# Tuning a minibinder against a peptidase M15A domain protein

The target is the peptidase M15A C-terminal domain-containing protein.

Target sequence: MYKCKHFKIQELVTPQMHAAWGERCWSLFDDRLLRTLDALRERFGPCTINDWSWGGSFKYSGFRDENFYGSTQKYLDSRSQHKYGRAADCKFRNHTADQVRKYILENPEEFPYVKFIECSPLANGTSMSWVHIDVRNSEDVQCWSPKEGFIDADEVIRRKL

Starting binder: VDDRFEDALNEARQEVEDFKKYKLSEDQKKEVLKELTDYENYLGNSEYRKEVVELKKELEKEL

Predicted complex (target, then binder):
């Protein structure tokens, strides 16, 4: 069972899940996500996913349990990769989100498991200030914007999305 | 498609629930409002934006 070198489990799960399962929560995740998070941390330095364990407000930037969805039916219907332990939303202290997305797309050998990246523009045309990545079961990397839908990786790089 | 927008709304709801549940500092409160603005921008003209705008206004009264 892979455990991150650079993250404590509290950073990846909810307070409720941590209280119930402790270190067993590592088993909720695809190991490809966990290896990717360590690689991102090594490349880009300090990275915030959840911060509830030191007084912050983020608790659903990693794993999302049924409580996130508010009903069993919404939980069952969701295809969010956060639900399957395959996604994380990251904020980097020393780099902008577009810098991180560009580097990931330019360096697939360093980040071989990233298969989906959300990118700018947001639906109102502004920039996405966080990095969403996931390791979904896809052969090719997909980039998706709330405003434009799927965008070729070349365009994401060129436009700094 | 609607899954990602619904997730943004759910995250916004959870941010507001946390705001009410924990005694946040003024800097933490401003961070939460910034996150809600990000979700509002994410959702644009979608049907989900209205609720995020209302949640954001509710929290702005606390500042």
């Amino acid at each position: 069972m892979y455990k991150c070198k650079h993250f404590k489990i509290q950073e990846l799960v909810t307070p409720q899940m941590h209280a119930a399962w402790g270190e067993r929560c590592w088993s909720l995740f695809d190991d490809r996500l966990l290896r990717t998070l360590d690689a991102l941390r090594e490349r880009f330095g300090p990275c915030t996913i959840n911060d509830w364990s030191w007084g912050g407000s983020f608790k659903y930037s990693g794993f999302r349990d049924e409580n996130f969805y508010g009903s069993t039916q919404k939980y069952l219907d969701s295809r969010s990769q956060h639900k399957y332990g395959r996604a994380a939303d990251c904020k980097f202290r020393n780099h902008t989100a577009d810098q991180v997305r560009k580097y990931i797309l330019e360096n697939p050998e360093e980040f071989p498991y990233v298969k989906f990246i959300e990118c700018s523009p947001l639906a109102n045309g502004t920039s996405m200030s966080w990095v969403h990545i996931d390791v979904r079961n896809s052969e090719d990397v997909q980039c998706w914007s709330p405003k434009e839908g799927f965008i070729d990786a070349d365009e994401v790089i060129r436009r700094k999305l | 498609v609607d899954d990602r927008f619904e997730d943004a709304l759910n995250e916004a709801r959870q941010e507001v629930e946390d705001f009410k549940k924990y005694k946040l500092s003024e800097d933490q409160k401003k961070e939460v409002l910034k996150e809600l603005t990000d979700y509002e921008n994410y959702l644009g003209n979608s049907e989900y934006r209205k609720e995020v705008v209302e949640l954001k206004k509710e929290l702005e009264k606390e500042l």

Every structure here is predicted, and every binding outcome is inferred from those predictions rather than measured.

## Polar contacts along both helices

The first variant is Asp3Glu+Asp7Glu+Tyr42Phe+Gly44Leu. In binder helix 1, Asp3 hydrogen-bonds to the backbone of target Arg79, while Asp7 forms a salt bridge with target Arg64 and contacts target Phe68 and Ser80. In helix 2, Tyr42 hydrogen-bonds to target Glu118 and rests against target Met128, Trp130 and Pro146. Binder loop residue Gly44 grazes target Ala123 and Asn124.

In simulations, this variant binds far less favorably than the starting binder, which remains the working design. It has no reliable placement on the target. Losing the tyrosine hydroxyl may contribute, but the mutations cannot be judged separately.

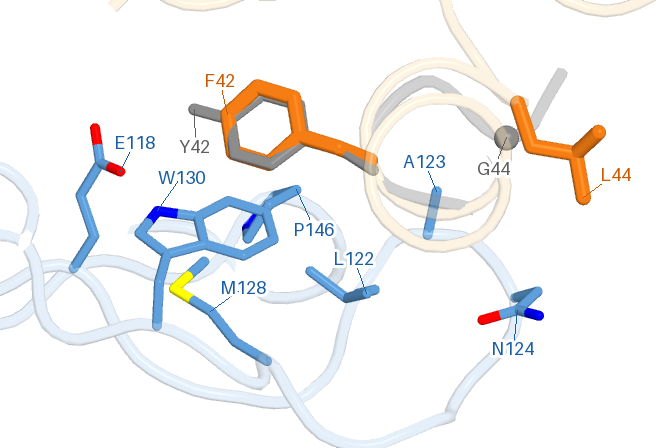
Tyr42Phe and Gly44Leu near target Glu118, Ala123 and Trp130, with old side chains gray, new ones orange and target residues blue. These views use one predicted model apiece and draw its polar contacts as dashes; only those that persist from model to model count as bonds in the text.

Asp18Asn+Asn41Thr changes both helices. Binder Asp18 pairs with target Lys59, while Asn41 makes backbone hydrogen bonds with target Ala123 and Asn124, plus a further hydrogen bond to the latter. The pair leaves the design a much weaker predicted binder, with no dependable pose. Neutralizing Asp18 would remove a salt bridge, and threonine's branched side chain often suits helices poorly, so either could matter.

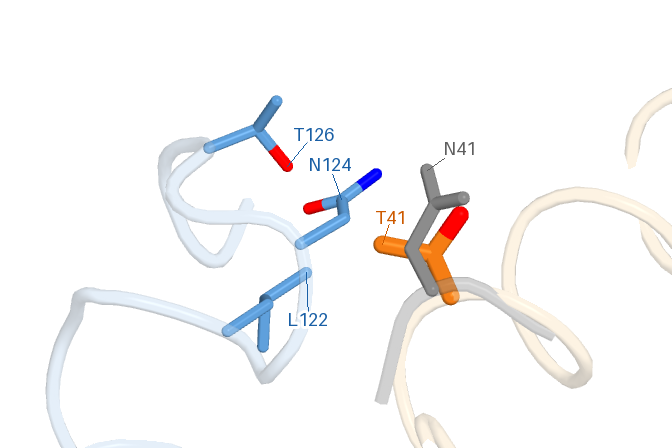
Asn41Thr beside target Leu122, Asn124 and Thr126.

Asn10Ser+Tyr42Phe shortens a helix 1 residue lying against target Phe68 and removes the hydroxyl facing target Glu118. The variant shows sharply reduced predicted binding, and its position is uncertain. Phenylalanine retains the ring but cannot form the side-chain hydrogen bond, a plausible cost, although Asn10Ser could also be responsible.

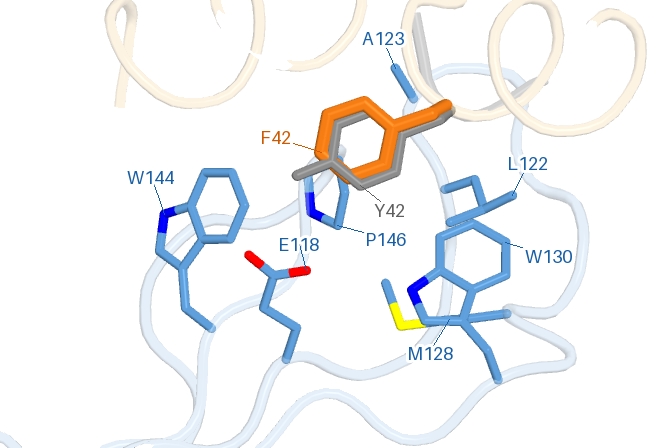
Tyr42Phe among target Glu118, Met128, Trp130 and Pro146.

Next comes Glu6Asp+Arg13Ala+Glu15Lys+Asn41Met. Binder Glu6 pairs with target Lys74, Arg13 sits near that same positive charge, Glu15 hydrogen-bonds to target Ser57, and Asn41 holds target Asn124. In silico, affinity declines relative to the working design. No trustworthy pose emerges, but any relief from removing the arginine seems outweighed by other effects.

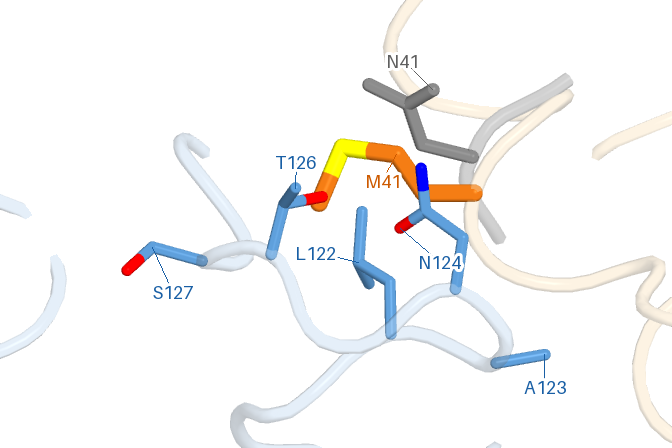
Asn41Met, overlaid on the working design's pose, near target Leu122, Asn124 and Thr126.

Glu11Met+Tyr42Asp replaces the tyrosine lying against target Trp130 and a glutamate that pairs with target Arg64, touches target Phe68 and lies near the acidic target Asp89. The modelled complex is less favorable than the working design's, and its geometry is unclear. Aspartate would lose the ring's packing and could repel target Glu118, though its effect is not isolated.

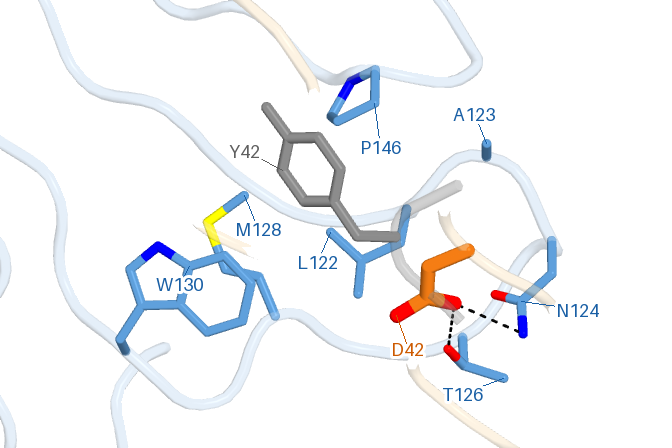
Tyr42Asp near target Met128, Trp130 and Pro146.

Phe5Leu+Glu31Ile+Glu35Arg+Leu43Ala mostly alters helix 2. Binder Phe5 touches target Pro146, and Leu43 brushes target Ala123. Both glutamates lean on target Phe58, with Glu31 near target Asp51 and Glu35 paired with target Lys91. These mutations leave a far weaker predicted binder with no settled pose. Placing arginine opposite a lysine is one possible cause.

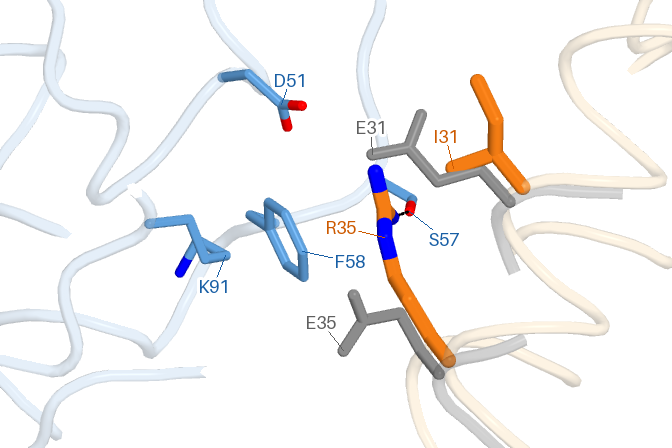
Glu35Arg and Glu31Ile near target Asp51, Phe58 and Lys91.

In Asp7Ile+Gln28Ser+Asp38Met+Asn41Glu, the original residues contact target Arg64, the Gly55 backbone, Trp130 and Asn124, respectively. The variant shows greatly reduced computed binding and cannot be placed reliably. Isoleucine cannot maintain the salt bridge to target Arg64, which may account for part of the loss.

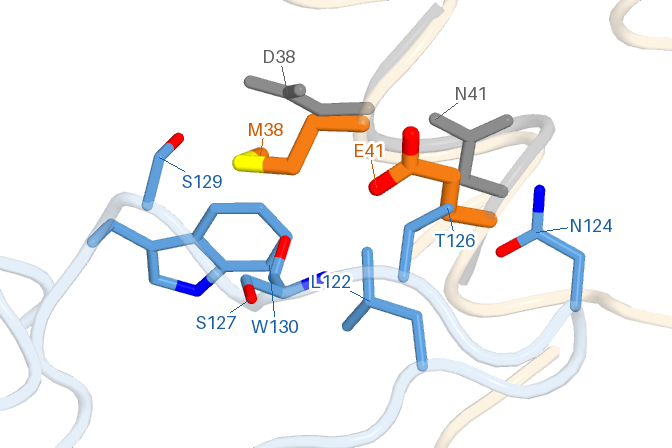
Asn41Glu and Asp38Met, overlaid on the working design's pose, near target Asn124, Ser129 and Trp130.

Asp7Tyr+Asn10Val changes two neighbors of target Phe68, including the aspartate paired with target Arg64. In silico, affinity falls steeply, and the new contacts are uncertain. A bulky, uncharged tyrosine probably substitutes poorly for a small acid beside arginine, though valine may also strain the helix.

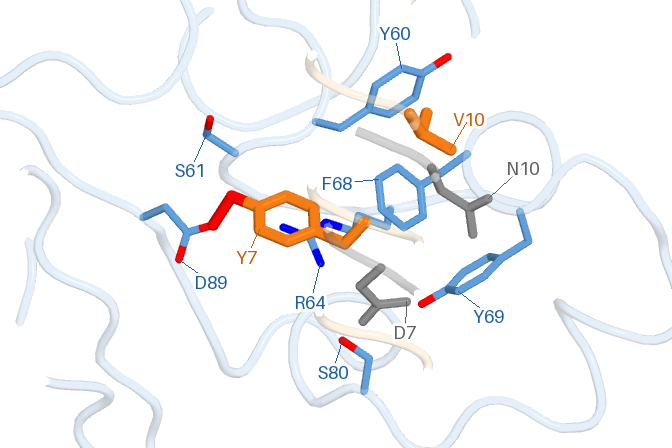
Asp7Tyr and Asn10Val near target Arg64, Phe68 and Ser80.

Asp3Gln+Asn41Pro replaces residues that hydrogen-bond to the target backbone, at Arg79 and at Ala123 and Asn124. It leaves a much weaker predicted binder without a credible pose. Proline lacks a backbone amide hydrogen and tends to disrupt helices, so it could spoil that pairing. The share due to Asp3Gln is unknown.

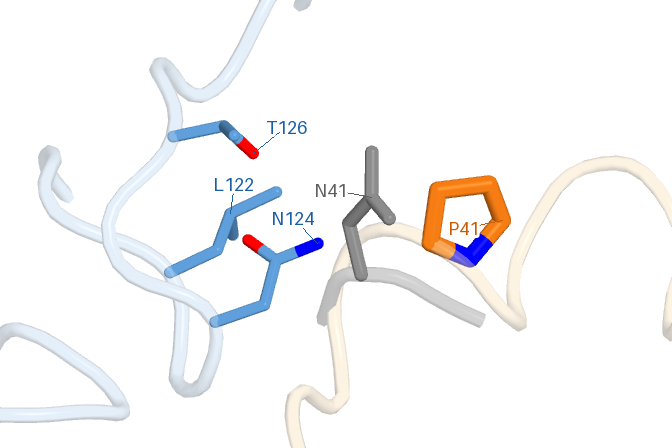
Asn41Pro beside target Leu122, Asn124 and Thr126.

Glu15Leu+Asn41Asp changes the hydrogen-bond partners of target Ser57 and Asn124. In simulations, it binds about as favorably as the working design, which stays in place. Binder Leu15 packs against target Ser57 and Phe58, while Asp41 preserves the asparagine's hydrogen bonds and touches target Leu122. Aspartate's similar shape probably maintains the fit, and leucine's packing may offset the bond lost at position 15.

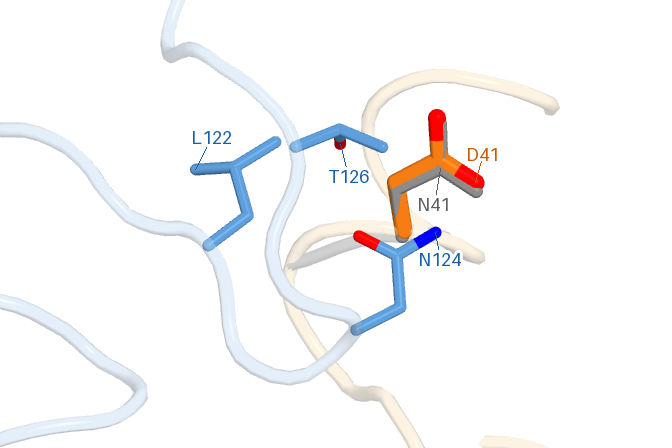
Asn41Asp beside target Leu122, Asn124 and Thr126.

## Helix 1, from target Trp144 to target Lys59

Arg4Gln+Phe5Asn+Asp7Glu+Tyr42Phe reaches toward the binder's N-terminus. Arg4 lies against target Phe116 and Trp144, near target Arg136, and Phe5 touches target Pro146. Asp7 and Tyr42 engage target Arg64 and Glu118. The variant shows much poorer predicted binding, with no reliable pose. Lost nonpolar packing could contribute, and Tyr42Phe again accompanies a large decline without being tested alone.

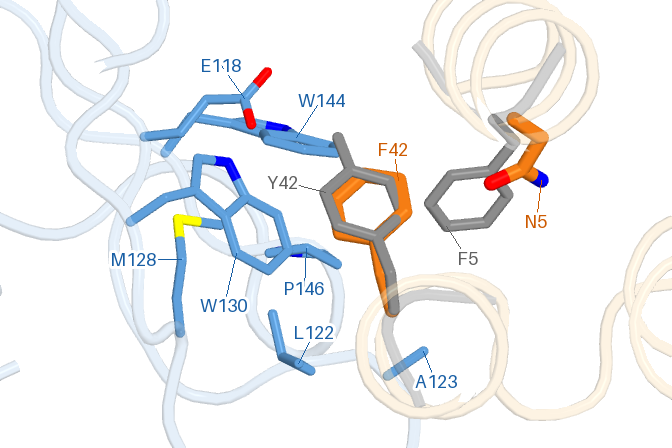
Tyr42Phe and Phe5Asn, overlaid on the working design's pose, near target Glu118, Trp144 and Pro146.

Val1Gln+Asp18His replaces the first residue, which has no steady target contact, and the aspartate paired with target Lys59. In silico, affinity improves, and this becomes the working design.

Binder Gln1 now rests on target Trp144, while His18 hydrogen-bonds to the backbone of target Gly56 and touches target Ser57. Elsewhere, Asp7 loses its bond to target Ser80, and Glu31 no longer sits close to the like-charged target Asp51. The new contacts and eased repulsion may outweigh the losses, but neither mutation can take sole credit.

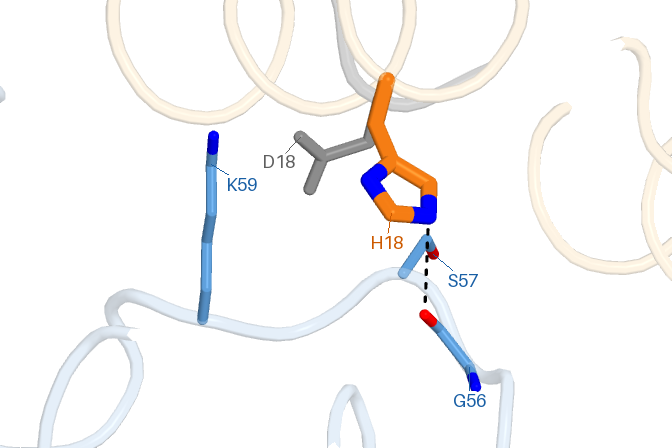
Asp18His beside target Gly56, Ser57 and Lys59.

Gln14Ser shortens a helix 1 residue that, in this working design, hydrogen-bonds to target Lys59 and packs against both it and target Tyr60. In simulations, the variant binds far more favorably, and it is carried forward.

Ser14 keeps only the contact with target Tyr60, and binder Gln28 loses its bond to target Gly55. The contacts alone do not explain the gain. One possibility is that glutamine fits awkwardly against this target loop despite its hydrogen bond.

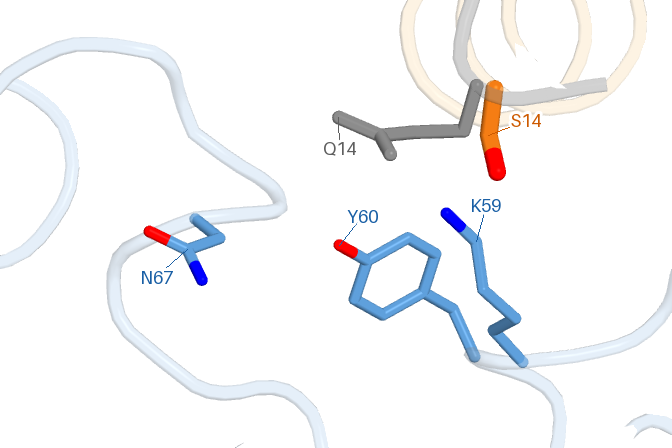
Gln14Ser near target Lys59, Tyr60 and Asn67.

## Around target Trp130 and Phe58

Asp38Glu lengthens the helix 2 acid that rests against target Trp130. It leaves a weaker predicted binder and is set aside. Glu38 trades that packing for a salt bridge with target Lys91 and a hydrogen bond to target Ser129, while binder Asn10 gains a bond to the backbone of target Phe68. Polar contacts must repay the cost of shedding water and restraining a side chain, and these may fall short.

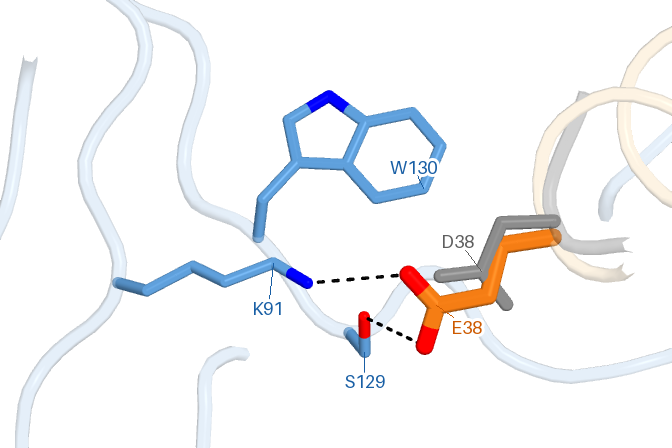
Asp38Glu near target Lys91, Ser129 and Trp130.

Glu11Met+Glu15Leu+Asp38Glu+Asn41Asp combines mutations seen earlier. Binder Glu11 sits by target Arg64, Phe68 and Asp89, while the other three residues contact target Ser57, Trp130 and Asn124, respectively. The variant shows improved predicted binding, and all four mutations enter the working design.

Met11 packs against target Phe58, Tyr60 and Phe68, and Leu15 against target Ser57 and Phe58. Glu38 hydrogen-bonds to target Ser129, and Asp41 retains the backbone pairing while touching target Leu122. Binder Tyr39 now meets target Trp130, and Asn10 bonds to the backbone of target Phe68.

Covering the aromatic patch with nonpolar side chains and removing an acid near target Asp89 plausibly repays the lost salt bridge. No single contribution is isolated, but a mutation that is unfavorable alone can evidently belong to a favorable combination.

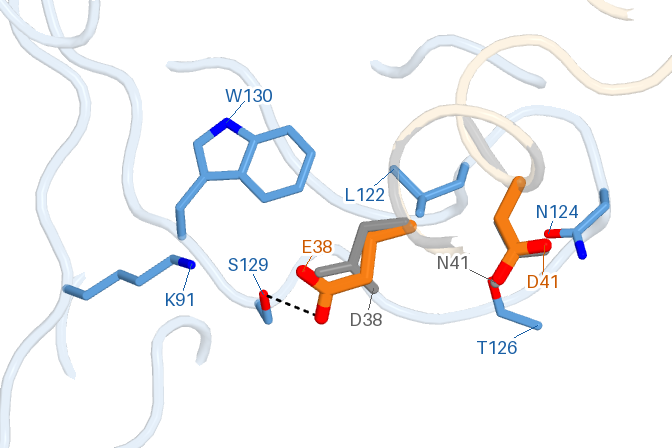
Asn41Asp and Asp38Glu near target Leu122, Asn124, Ser129 and Trp130.

## The charges at target Lys74 and Arg64

Glu6Asn neutralizes the binder's salt-bridge partner for target Lys74. In silico, affinity is about on par with the working design, which is kept. Asn6 makes no steady contact, while binder Asp7 regains its hydrogen bond to target Ser80. Either the salt bridge contributes little or the regained bond compensates for it.

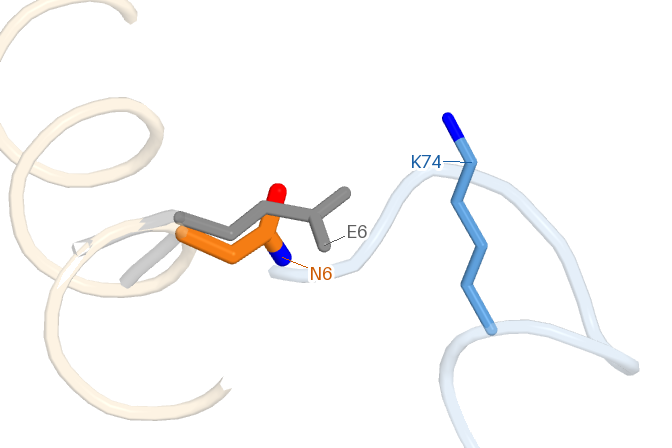
Glu6Asn near target Lys74.

Asp7Met replaces the neighboring acid, which pairs with target Arg64 and touches target Phe68. In simulations, the variant binds far less favorably and has no dependable pose, so Asp7 stays. This single mutation ties the loss to position 7. The likely reason is that target Arg64 needs an acidic partner, consistent with the earlier variants carrying isoleucine or tyrosine here.

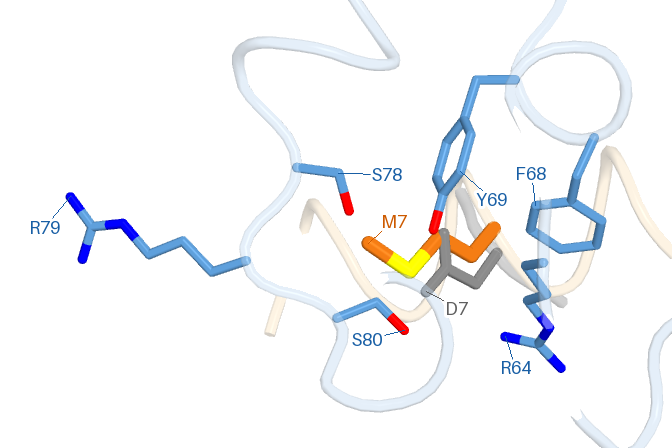
Asp7Met, overlaid on the working design's pose, near target Arg64, Phe68 and Ser80.

Arg4Glu+Asp7Glu+Ser14His+Glu35Tyr includes a charge reversal. Binder Arg4 now pairs with target Glu118, besides touching target Phe116 and Trp144 near target Arg136. Asp7, Ser14 and Glu35 contact target Arg64, Tyr60 and Phe58, respectively. The mutations leave a roughly equal predicted binder and are not carried forward.

Glu7 keeps the salt bridge and adds hydrogen bonds to target Tyr69 and Ser80. His14 reaches target Phe68 as well as Tyr60, and Tyr35 packs against target Phe58 and Lys91. Glu4 still touches target Trp144 but faces the like-charged target Glu118. Gains and losses may cancel.

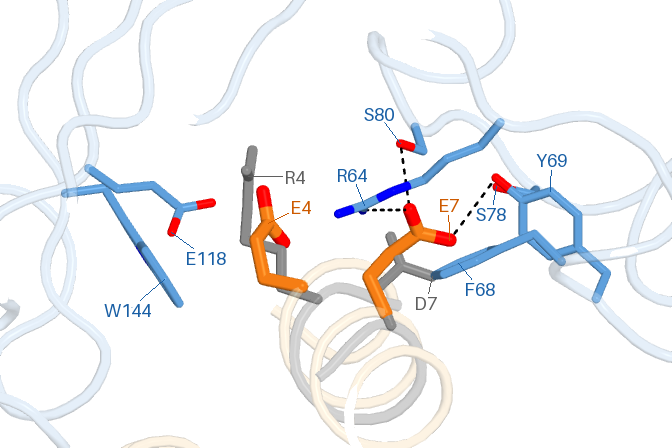
Asp7Glu and Arg4Glu near target Arg64, Tyr69, Ser80, Glu118 and Trp144.

## The whole interface

The best design carries Val1Gln+Glu11Met+Gln14Ser+Glu15Leu+Asp18His+Asp38Glu+Asn41Asp. It is predicted to bind far better than the starting binder, through a confidently modelled interface.

Final binder: QDDRFEDALNMARSLVEHFKKYKLSEDQKKEVLKELTEYEDYLGNSEYRKEVVELKKELEKEL

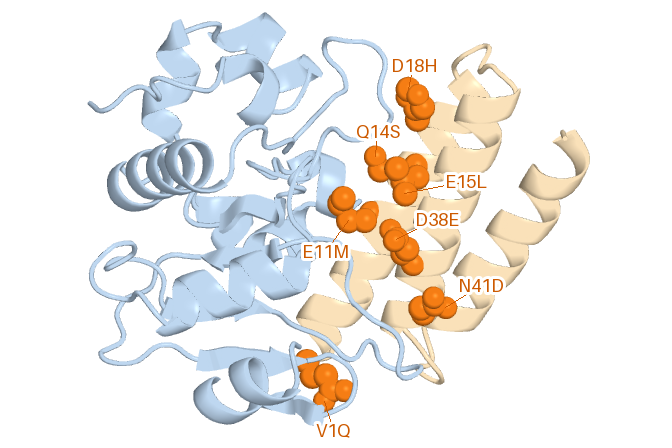
The final complex, with the target pale blue, the binder pale orange and side chains that differ from the start as orange spheres.

The predictions favor an acid at binder position 7, facing target Arg64: aspartate, or glutamate in at least one combination. They strongly prefer serine to glutamine at 14, although histidine is tolerated alongside other changes. Combined mutations support nonpolar side chains at 11 and 15, over the target's Phe58, Tyr60 and Phe68 patch, and glutamine at 1 together with histidine at 18.

On helix 2, the favored designs keep Tyr42, with its hydroxyl toward target Glu118 and its ring against target Met128, Trp130 and Pro146. They also have asparagine or aspartate at 41, paired with the target's backbone. Both preferences rest on variants with several mutations.

The predictions argue against nonpolar or aromatic residues at 7, against Asp38Glu on its own and, less certainly, against replacing Tyr42 or placing proline at 41. They do not reward every salt bridge: Glu6 can give way to asparagine at little predicted cost, whereas the acid beside it appears worth keeping.